Client: The target is an HD-GYP domain-containing protein from Terrabacteria group bacterium ANGP1.

Target sequence: MKAVRHHHERYDGMGYPDGLRGEQIPLGARILAVADTFDAMTSERPYRAAMSDEAACAEIERCKGTQFDPEVADAFLRTRKSVSVVA

Starting minibinder: SRPMNLMRVVMGFVLTEGMMRKLTEEDLEIVFELALDVLLRRFREEVEWRRREGRGDPERFARELRELFREFREMRDEILREYREFLRRMAQ

This is the structural model for those sequences.
């Protein structure tokens, strides 16, 4: 199975390539979608400024249930709070 | 922040206690493959950015590329170590 194929699927079924919805999307792909999006938003690039961790987390929160699996997004957001506190 | 530490965030998130309970071995393998793909993509982006930054100074670019490869291998090895540790725990 080529799991990389599905990391652009959206939880609401509006993604690609197969338009998988909800739990049709492999759990690993649902997990990576959140992490990859966070990485993309918070990485400093020469062609755009990085978002703050707080702004990126707010965007992930906003997209729960549409772009992201809400349980996965919540789990991720909990780990970000722990990392922020420790750091 | 360190550019490559974001990949460790991915693995730390995946391997947290809450998410581990929901994962089968197949799910974890999928996450591992995707995490490596993300790591490679970011590595290629870093190389390309540094190639443009280092125009006119090929020795600087070569040094930075060697450091990026070293960091990539270290991150990969750490991800593999975490993956094997979780497989071991799941087998209990």
């Amino acid at each position: 199975m080529k799991a990389v194929r599905h990391h652009h699927e959206r939880y609401d079924g509006m993604g690609y390539p197969d338009g998988l919805r909800g739990e049709q999307i492999p759990l690993g792909a649902r997990i990576l979608a959140v992490a990859d999006t966070f990485d993309a938003m918070t990485s400093e690039r020469p062609y755009r400024a990085a978002m703050s961790d707080e702004a990126a987390c707010a965007e992930i929160e906003r997209c729960k249930g549409t772009q992201f699996d809400p349980e996965v997004a919540d789990a991720f957001l909990r780990t970000r709070k722990s990392v922020s506190v420790v750091a | 922040s360190r550019p490559m530490n974001l990949m460790r965030v991915v693995m730390g998130f995946v391997l947290t206690e809450g998410m581990m309970r929901k994962l089968t071995e197949e799910d974890l393998e999928i996450v591992f493959e995707l995490a490596l793909d993300v790591l490679l993509r970011r590595f290629r982006e870093e190389v390309e950015w540094r190639r443009r930054e280092g125009r006119g100074d090929p020795e600087r670019f070569a040094r930075e590329l060697r450091e990026l490869f070293r960091e990539f291998r270290e991150m990969r090895d750490e991800i593999l170590r975490e993956y094997r540790e979780f497989l071991r725990r799941m087998a209990q």

Consultant: All structures and changes in binding described here are computed predictions, unconfirmed by measurement.

Client: What do V9I and M11E do in the binder's first helix?

Consultant: The design ranks lower than the starting sequence, which remains the parent, the design being built on. One mutation enlarges a branched side chain and the other adds negative charge, but neither binder is placed reliably enough for contacts to explain the result.

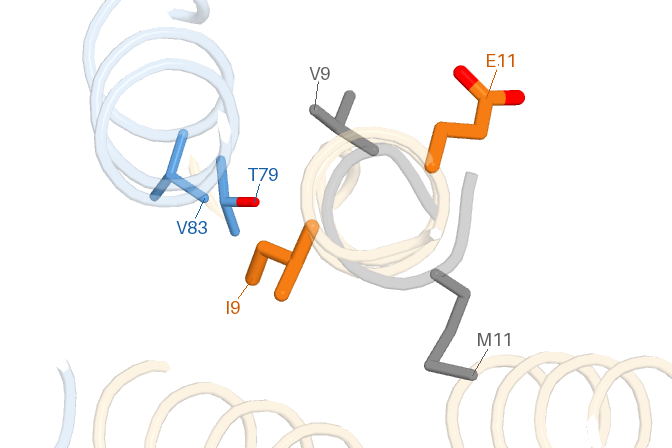
V9I and M11E near target Thr79 and Val83, with the old binder laid onto the new pose, old side chains gray, new ones orange and target residues blue. Only one of the repeated predictions is pictured each time, with dashes for its possible hydrogen bonds; the discussion ignores those that don't recur across predictions.

Client: What about D27E and R41K in the third helix?

Consultant: That design is predicted to bind more weakly. Both mutations keep their charge while changing reach or shape. The binding pose remains uncertain, so the cause is unclear.

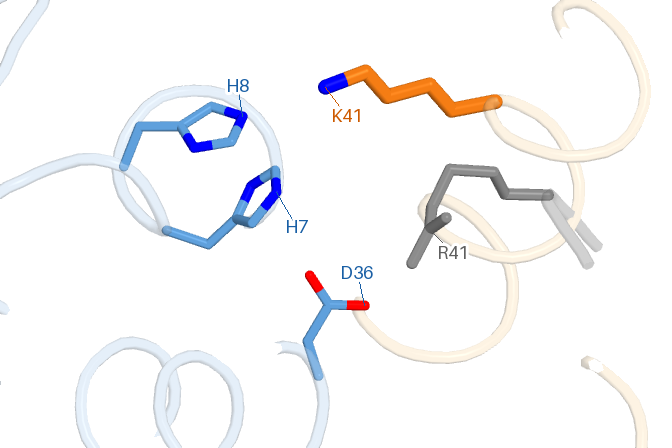
R41K with target His7, His8 and Asp36.

Client: And L6H in the first helix, with L23H in a loop?

Consultant: These are expected to reduce affinity. Two leucines give way to more polar rings, which might remove useful hydrophobic surface, though there is no dependable pose to check that against.

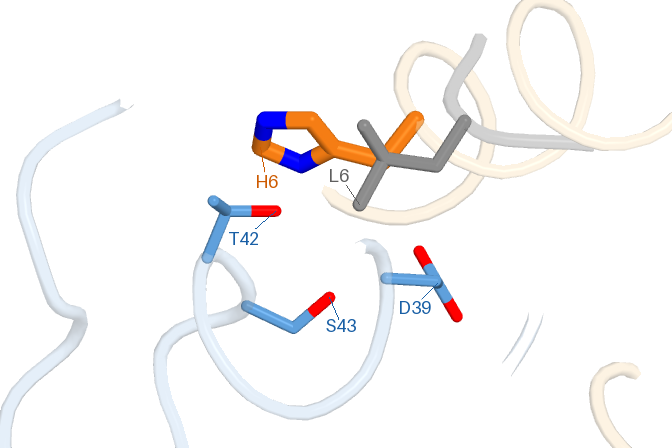
L6H with target Asp39, Thr42 and Ser43.

Client: How do L6Y and F13M fare?

Consultant: The pair ranks lower. The first helix gains an aromatic ring at one position and loses one at another, and the binder still has no convincing placement on the target.

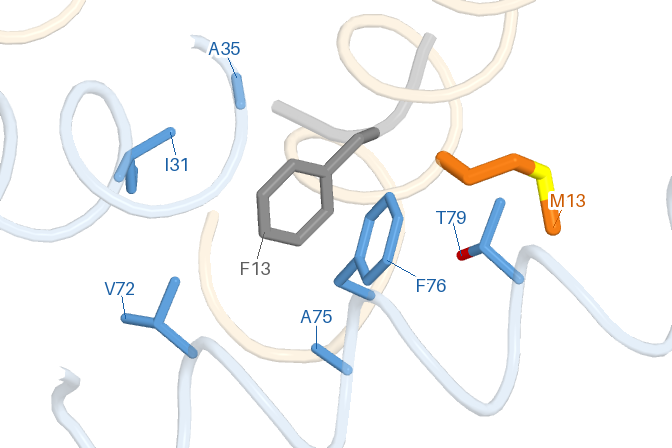
F13M among target Ile31, Val72, Ala75 and Phe76.

Client: What happens with M11R and F13L in that helix?

Consultant: This design is predicted to bind far more tightly and becomes the parent. A credible pose emerges, with binder Leu13 against target Ile31, Val72, Ala75 and Phe76, a nonpolar patch that suits leucine. Binder Arg11 makes no consistent contact with the target. It is tempting to credit the leucine, but the mutations arrive together, and the arginine could help indirectly.

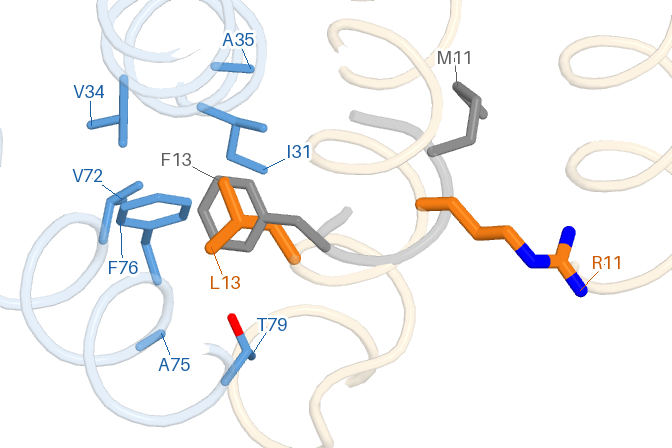
F13L and M11R, with target Ile31, Val72, Ala75 and Phe76.

Client: On that parent, what do L6F and L23I do?

Consultant: They are expected to reduce affinity. Binder Leu6 lies against target Ala35, Asp36 and Asp39, and phenylalanine keeps those neighbors while reaching Leu32 too. In the binder's loop, Leu23 rests on target Leu27 and Ile31, which isoleucine only grazes. Binder Lys22 and Ile30 also lose contacts, so looser packing around the loop may outweigh the ring's extra reach.

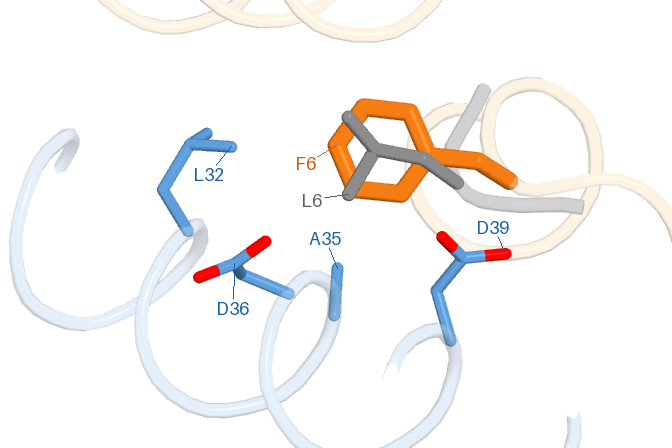
L6F beside target Leu32, Ala35, Asp36 and Asp39.

Client: How about V9M and V10I in the first helix?

Consultant: Weaker binding is predicted. Binder Val9 touches target Ala35, Phe38 and Phe76, and methionine trades Ala35 for Asp39. Binder Ile10 meets target Leu32 more fully than valine does, but binder Arg41 loses its salt bridge to target Asp36. The larger side chains may nudge the binder out of position.

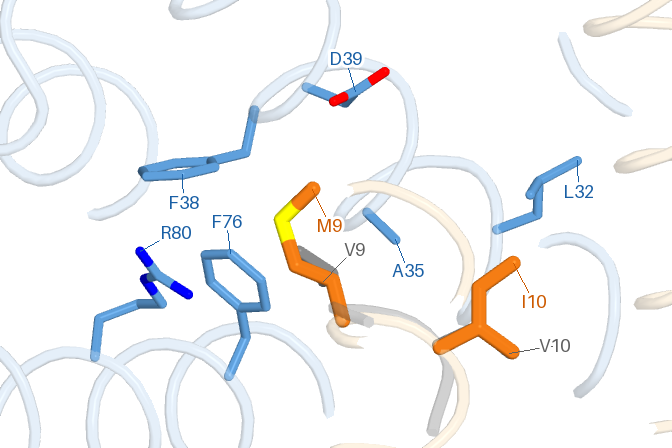
V9M and V10I with target Leu32, Ala35, Phe38, Asp39 and Phe76.

Client: What of E33V and V38R in the third helix?

Consultant: The design ranks far lower. In the parent, binder Glu33 contacts target Ala3 and binder Val38 sits against target Asp36, whereas the variant has no reliable pose. Arginine near an aspartate sounds attractive, but it may not fit where valine does. Neither mutation's effect is isolated.

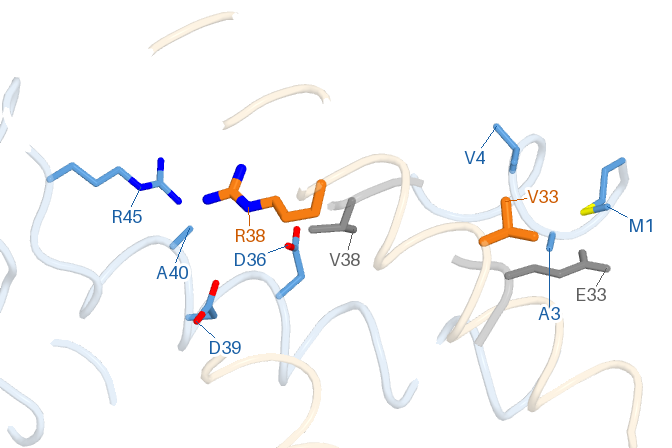
V38R and E33V with target Ala3, Val4, Asp36 and Asp39.

Client: And L34W with V38N, on the same helix?

Consultant: This one is predicted to bind more weakly. Binder Leu34 nestles among target Ala3, Val4, His7, Ala29 and Leu32. Tryptophan keeps only Leu32 of these and adds Asp36, suggesting that it is too bulky for the site. Binder Asn38 gives up valine's contact with target Asp36 and merely brushes Asp39.

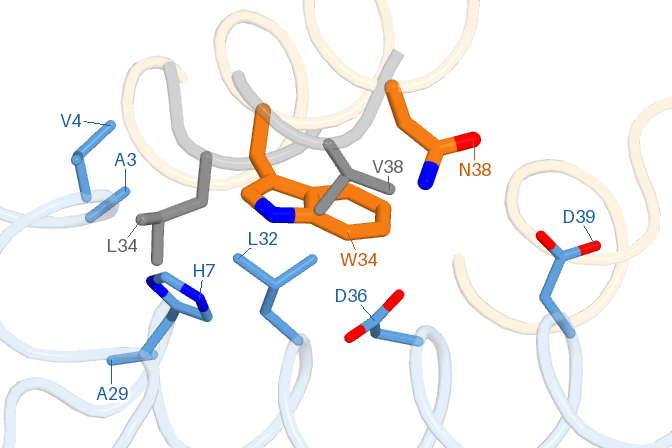
L34W and V38N with target Val4, His7, Leu32, Asp36 and Asp39.

Client: What if the side chains shrink, with L13A and L34V?

Consultant: A large reduction in affinity is expected, and the binder can no longer be placed with confidence. The parent's leucines fill separate, largely nonpolar sites, around target Phe76 and Leu32 respectively. Shortening both plausibly weakens two anchors at once.

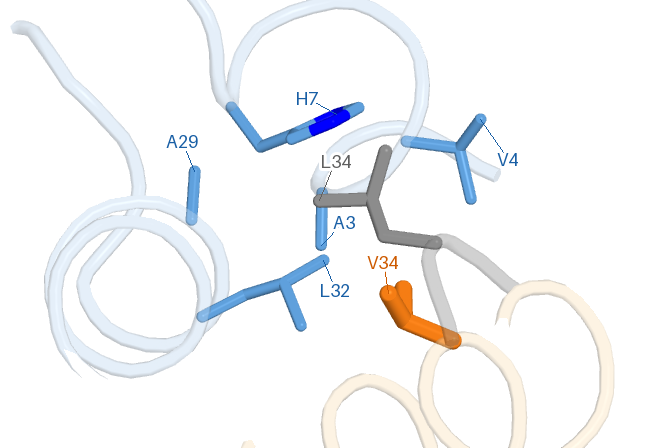
L34V among target Ala3, Val4, His7, Ala29 and Leu32.

Client: Suppose L34V comes with W49E instead?

Consultant: That also ranks far lower. Binder Val34 retains target Val4 and Leu32 but loses Ala3, His7 and Ala29, consistent with an underfilled site. Farther along the third helix, binder Trp49 lies on target Pro46 and Tyr47, while glutamate finds no lasting partner. Either loss could matter.

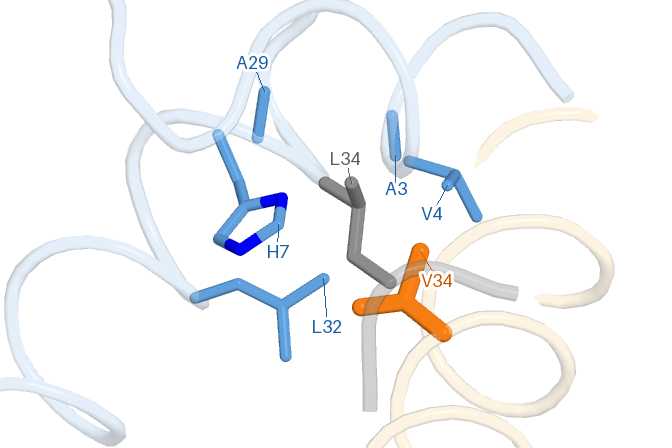
L34V with target Val4 and Leu32, alongside Ala3, His7 and Ala29.

Client: What comes of L6K with M19F, the latter in the second helix?

Consultant: The design is predicted to bind much more weakly, and its pose is uncertain. In the parent, binder Met19 fits against target Ile31, Glu71 and Val72, where a rigid ring may adapt less easily. Lysine at binder position 6 offers charge to target Asp36 and Asp39, but may be a poor substitute for leucine against Ala35.

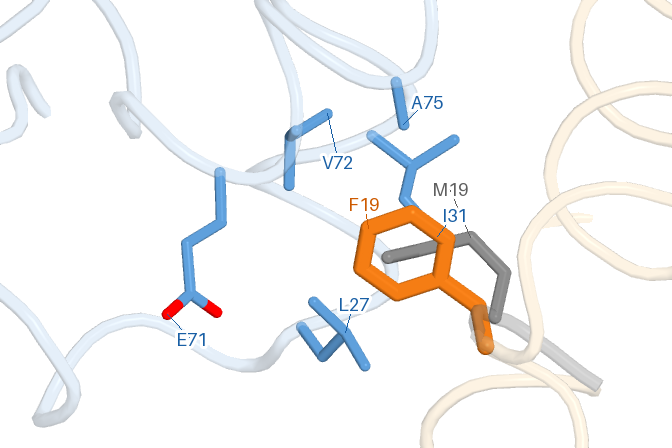
M19F near target Leu27, Ile31, Glu71 and Val72.

Client: How do R42K and R50F do in the third helix?

Consultant: They are expected to reduce affinity sharply. Binder Arg42 forms salt bridges with target Asp36 and Asp39 and a hydrogen bond to the Asp36 backbone. Of these, lysine keeps only the Asp39 bridge, probably because its amine cannot span partners as arginine's broad guanidinium group can. Binder Phe50 also loses Arg50's light touch on target Pro46, so the blame may be shared.

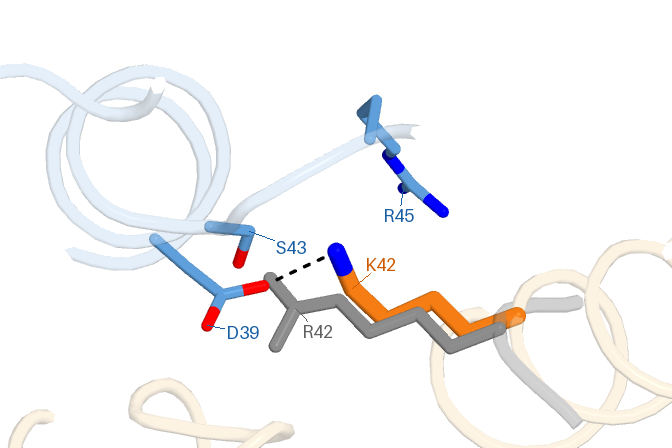
R42K near target Asp39, Ser43 and Arg45, with the old binder laid onto the new pose.

Client: What about reversing two charges there, with D37R and R41E?

Consultant: It ranks lower than the parent. Binder position 37 touches target Val4 with either residue. Binder Arg41, however, pairs with target Asp36, whereas glutamate loses that salt bridge and just skims target His7. Negative charge probably suits this acidic neighborhood poorly.

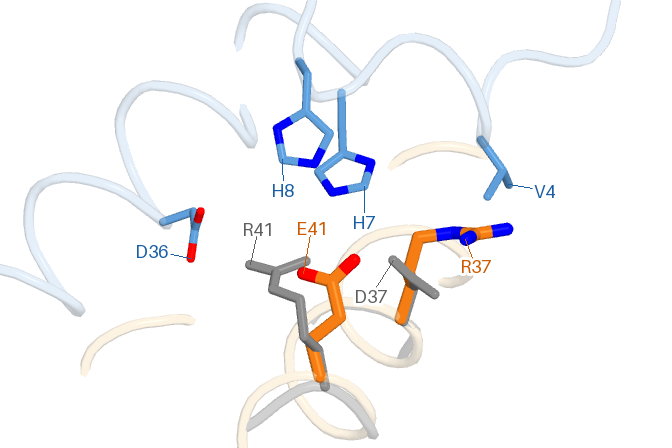
D37R and R41E with target Val4, His7, His8 and Asp36.

Client: And L6R together with R41T?

Consultant: Much weaker binding is predicted, with no trustworthy pose. The binder gives up both the leucine beside target Ala35 and the arginine that pairs with target Asp36. A new positive charge on the first helix apparently cannot compensate.

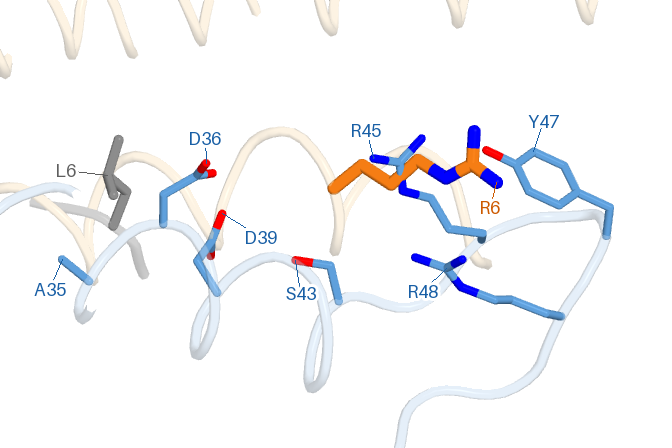
L6R near target Ala35, Asp36 and Asp39, with the variant laid onto the parent's pose.

Client: What do the conservative mutations V9I and L13M give?

Consultant: They give a design that ranks lower. Binder Ile9 keeps valine's contacts and adds target Asp39. Binder Met13 holds target Ile31 and Phe76 but loses Val72 and Ala75. Although binder Glu17 gains a salt bridge to target Arg78, binder Leu23 and Asp27 lose contacts, hinting at a less favorable fit overall.

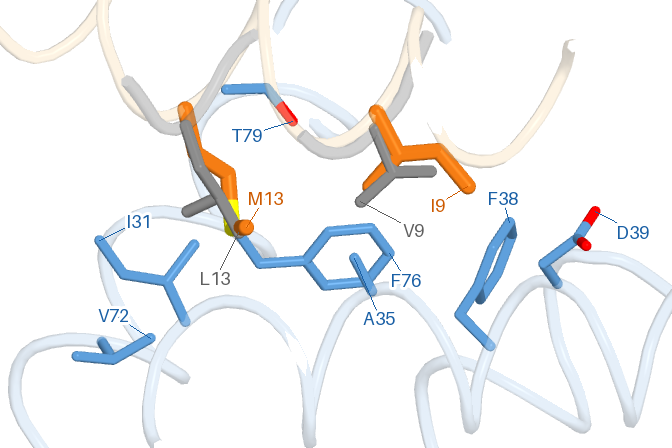
L13M and V9I with target Ile31, Ala35, Phe38, Val72 and Phe76.

Client: How does L6Q with R42F compare?

Consultant: It is predicted to bind far more weakly, and its placement becomes unreliable. Phenylalanine cannot replace binder Arg42's salt bridges to target Asp36 and Asp39, and glutamine makes binder position 6 more polar. Both plausibly weaken the hold on the same stretch of target helix.

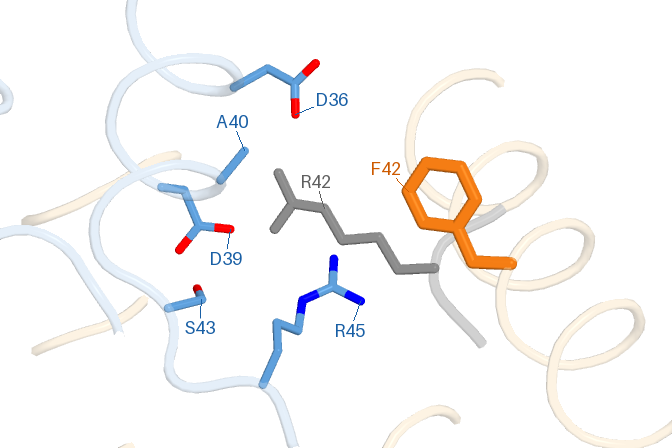
R42F near target Asp36, Asp39 and Arg45, with the variant laid onto the parent's pose.

Client: What about D37E in the third helix and L87K in the fourth?

Consultant: These are expected to enhance affinity greatly, and the design becomes the parent. The contacts do not explain why. Binder Asp37 touches target Val4, whereas Glu37 has no persistent target partner, and neither does binder position 87 before or after. A few contacts even disappear, including the backbone hydrogen bond between binder Leu6 and target Asp39. An effect on the binder's own fold or surface is possible.

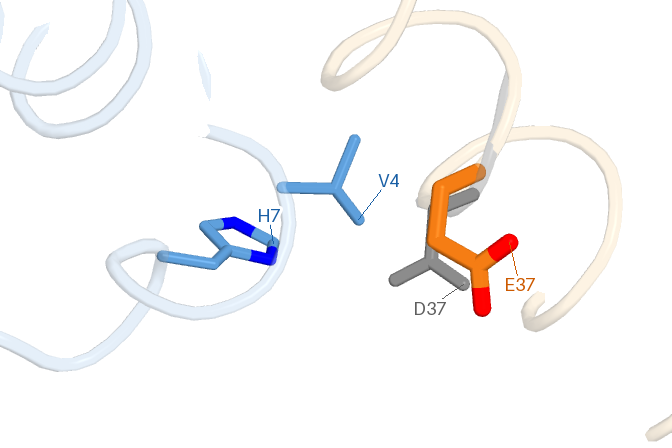
D37E with target Val4 and His7.

Client: What happens on restoring two starting residues, with L13F and E37D?

Consultant: Predicted binding is essentially unchanged, so the parent stays. Binder Phe13 covers target Ile31, Ala75 and Phe76 as leucine does and adds Val72, while binder Asp37 regains target Val4. The patch therefore seems to accept phenylalanine too. This hints that M11R and L87K contribute to the earlier gains, but neither is isolated, and the two reversions could offset each other.

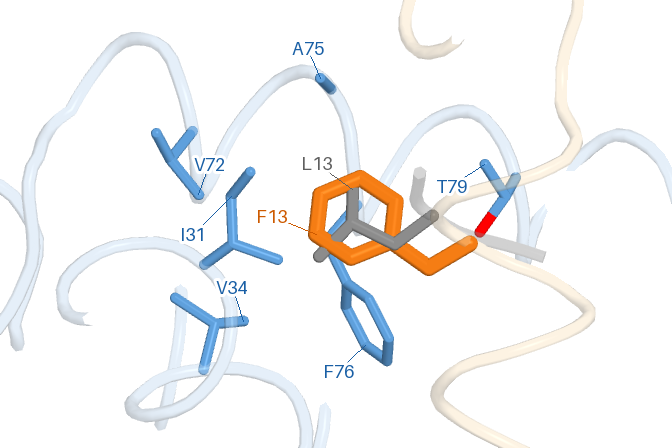
L13F among target Ile31, Val72, Ala75 and Phe76.

Client: Which design is best overall?

Consultant: The one carrying M11R, F13L, D37E and L87K. It ranks far higher than the start and has a confidently modelled interface.

Its sequence is: SRPMNLMRVVRGLVLTEGMMRKLTEEDLEIVFELALEVLLRRFREEVEWRRREGRGDPERFARELRELFREFREMRDEILREYREFKRRMAQ

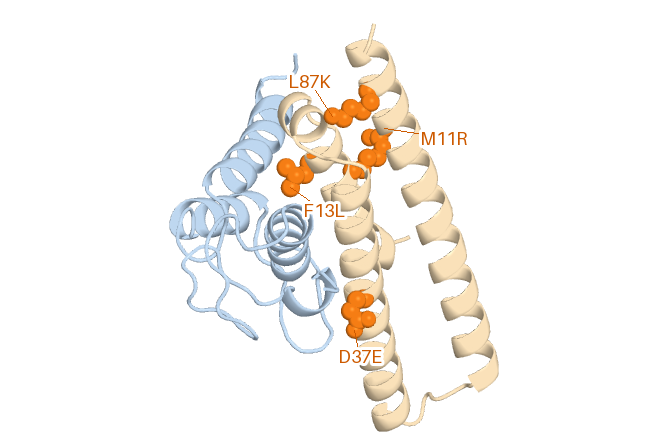
The whole final complex, with the target pale blue, the binder pale orange and side chains that differ from the start as orange spheres.

Client: So what does this target want from a binder?

Consultant: The predictions favor well-fitted hydrophobic side chains over the target's helices. Binder Leu6 and Val9 cover the area around target Ala35, and leucine or phenylalanine at binder position 13 meets target Ile31, Ala75 and Phe76. Binder Met19, Leu23 and Val31 also gather around target Ile31. Binder Leu34 fills the site between target Val4 and Leu32, Val38 rests on target Asp36, and Trp49 lies on target Pro46. They also favor complementary charge, with binder Arg42 bridging target Asp36 and Asp39, and binder Lys22 pairing with target Glu71.

On the binder, the predictions argue against polar residues at 6 or 38, alanine at 13, shrinking or enlarging Leu34, and replacing Arg41, Arg42 or Trp49. Since the mutations come in pairs, each preference is an inference. Both large predicted gains keep the hydrophobic anchors and include a switch from a nonpolar to a positively charged residue outside the contact surface, so those positions deserve attention too.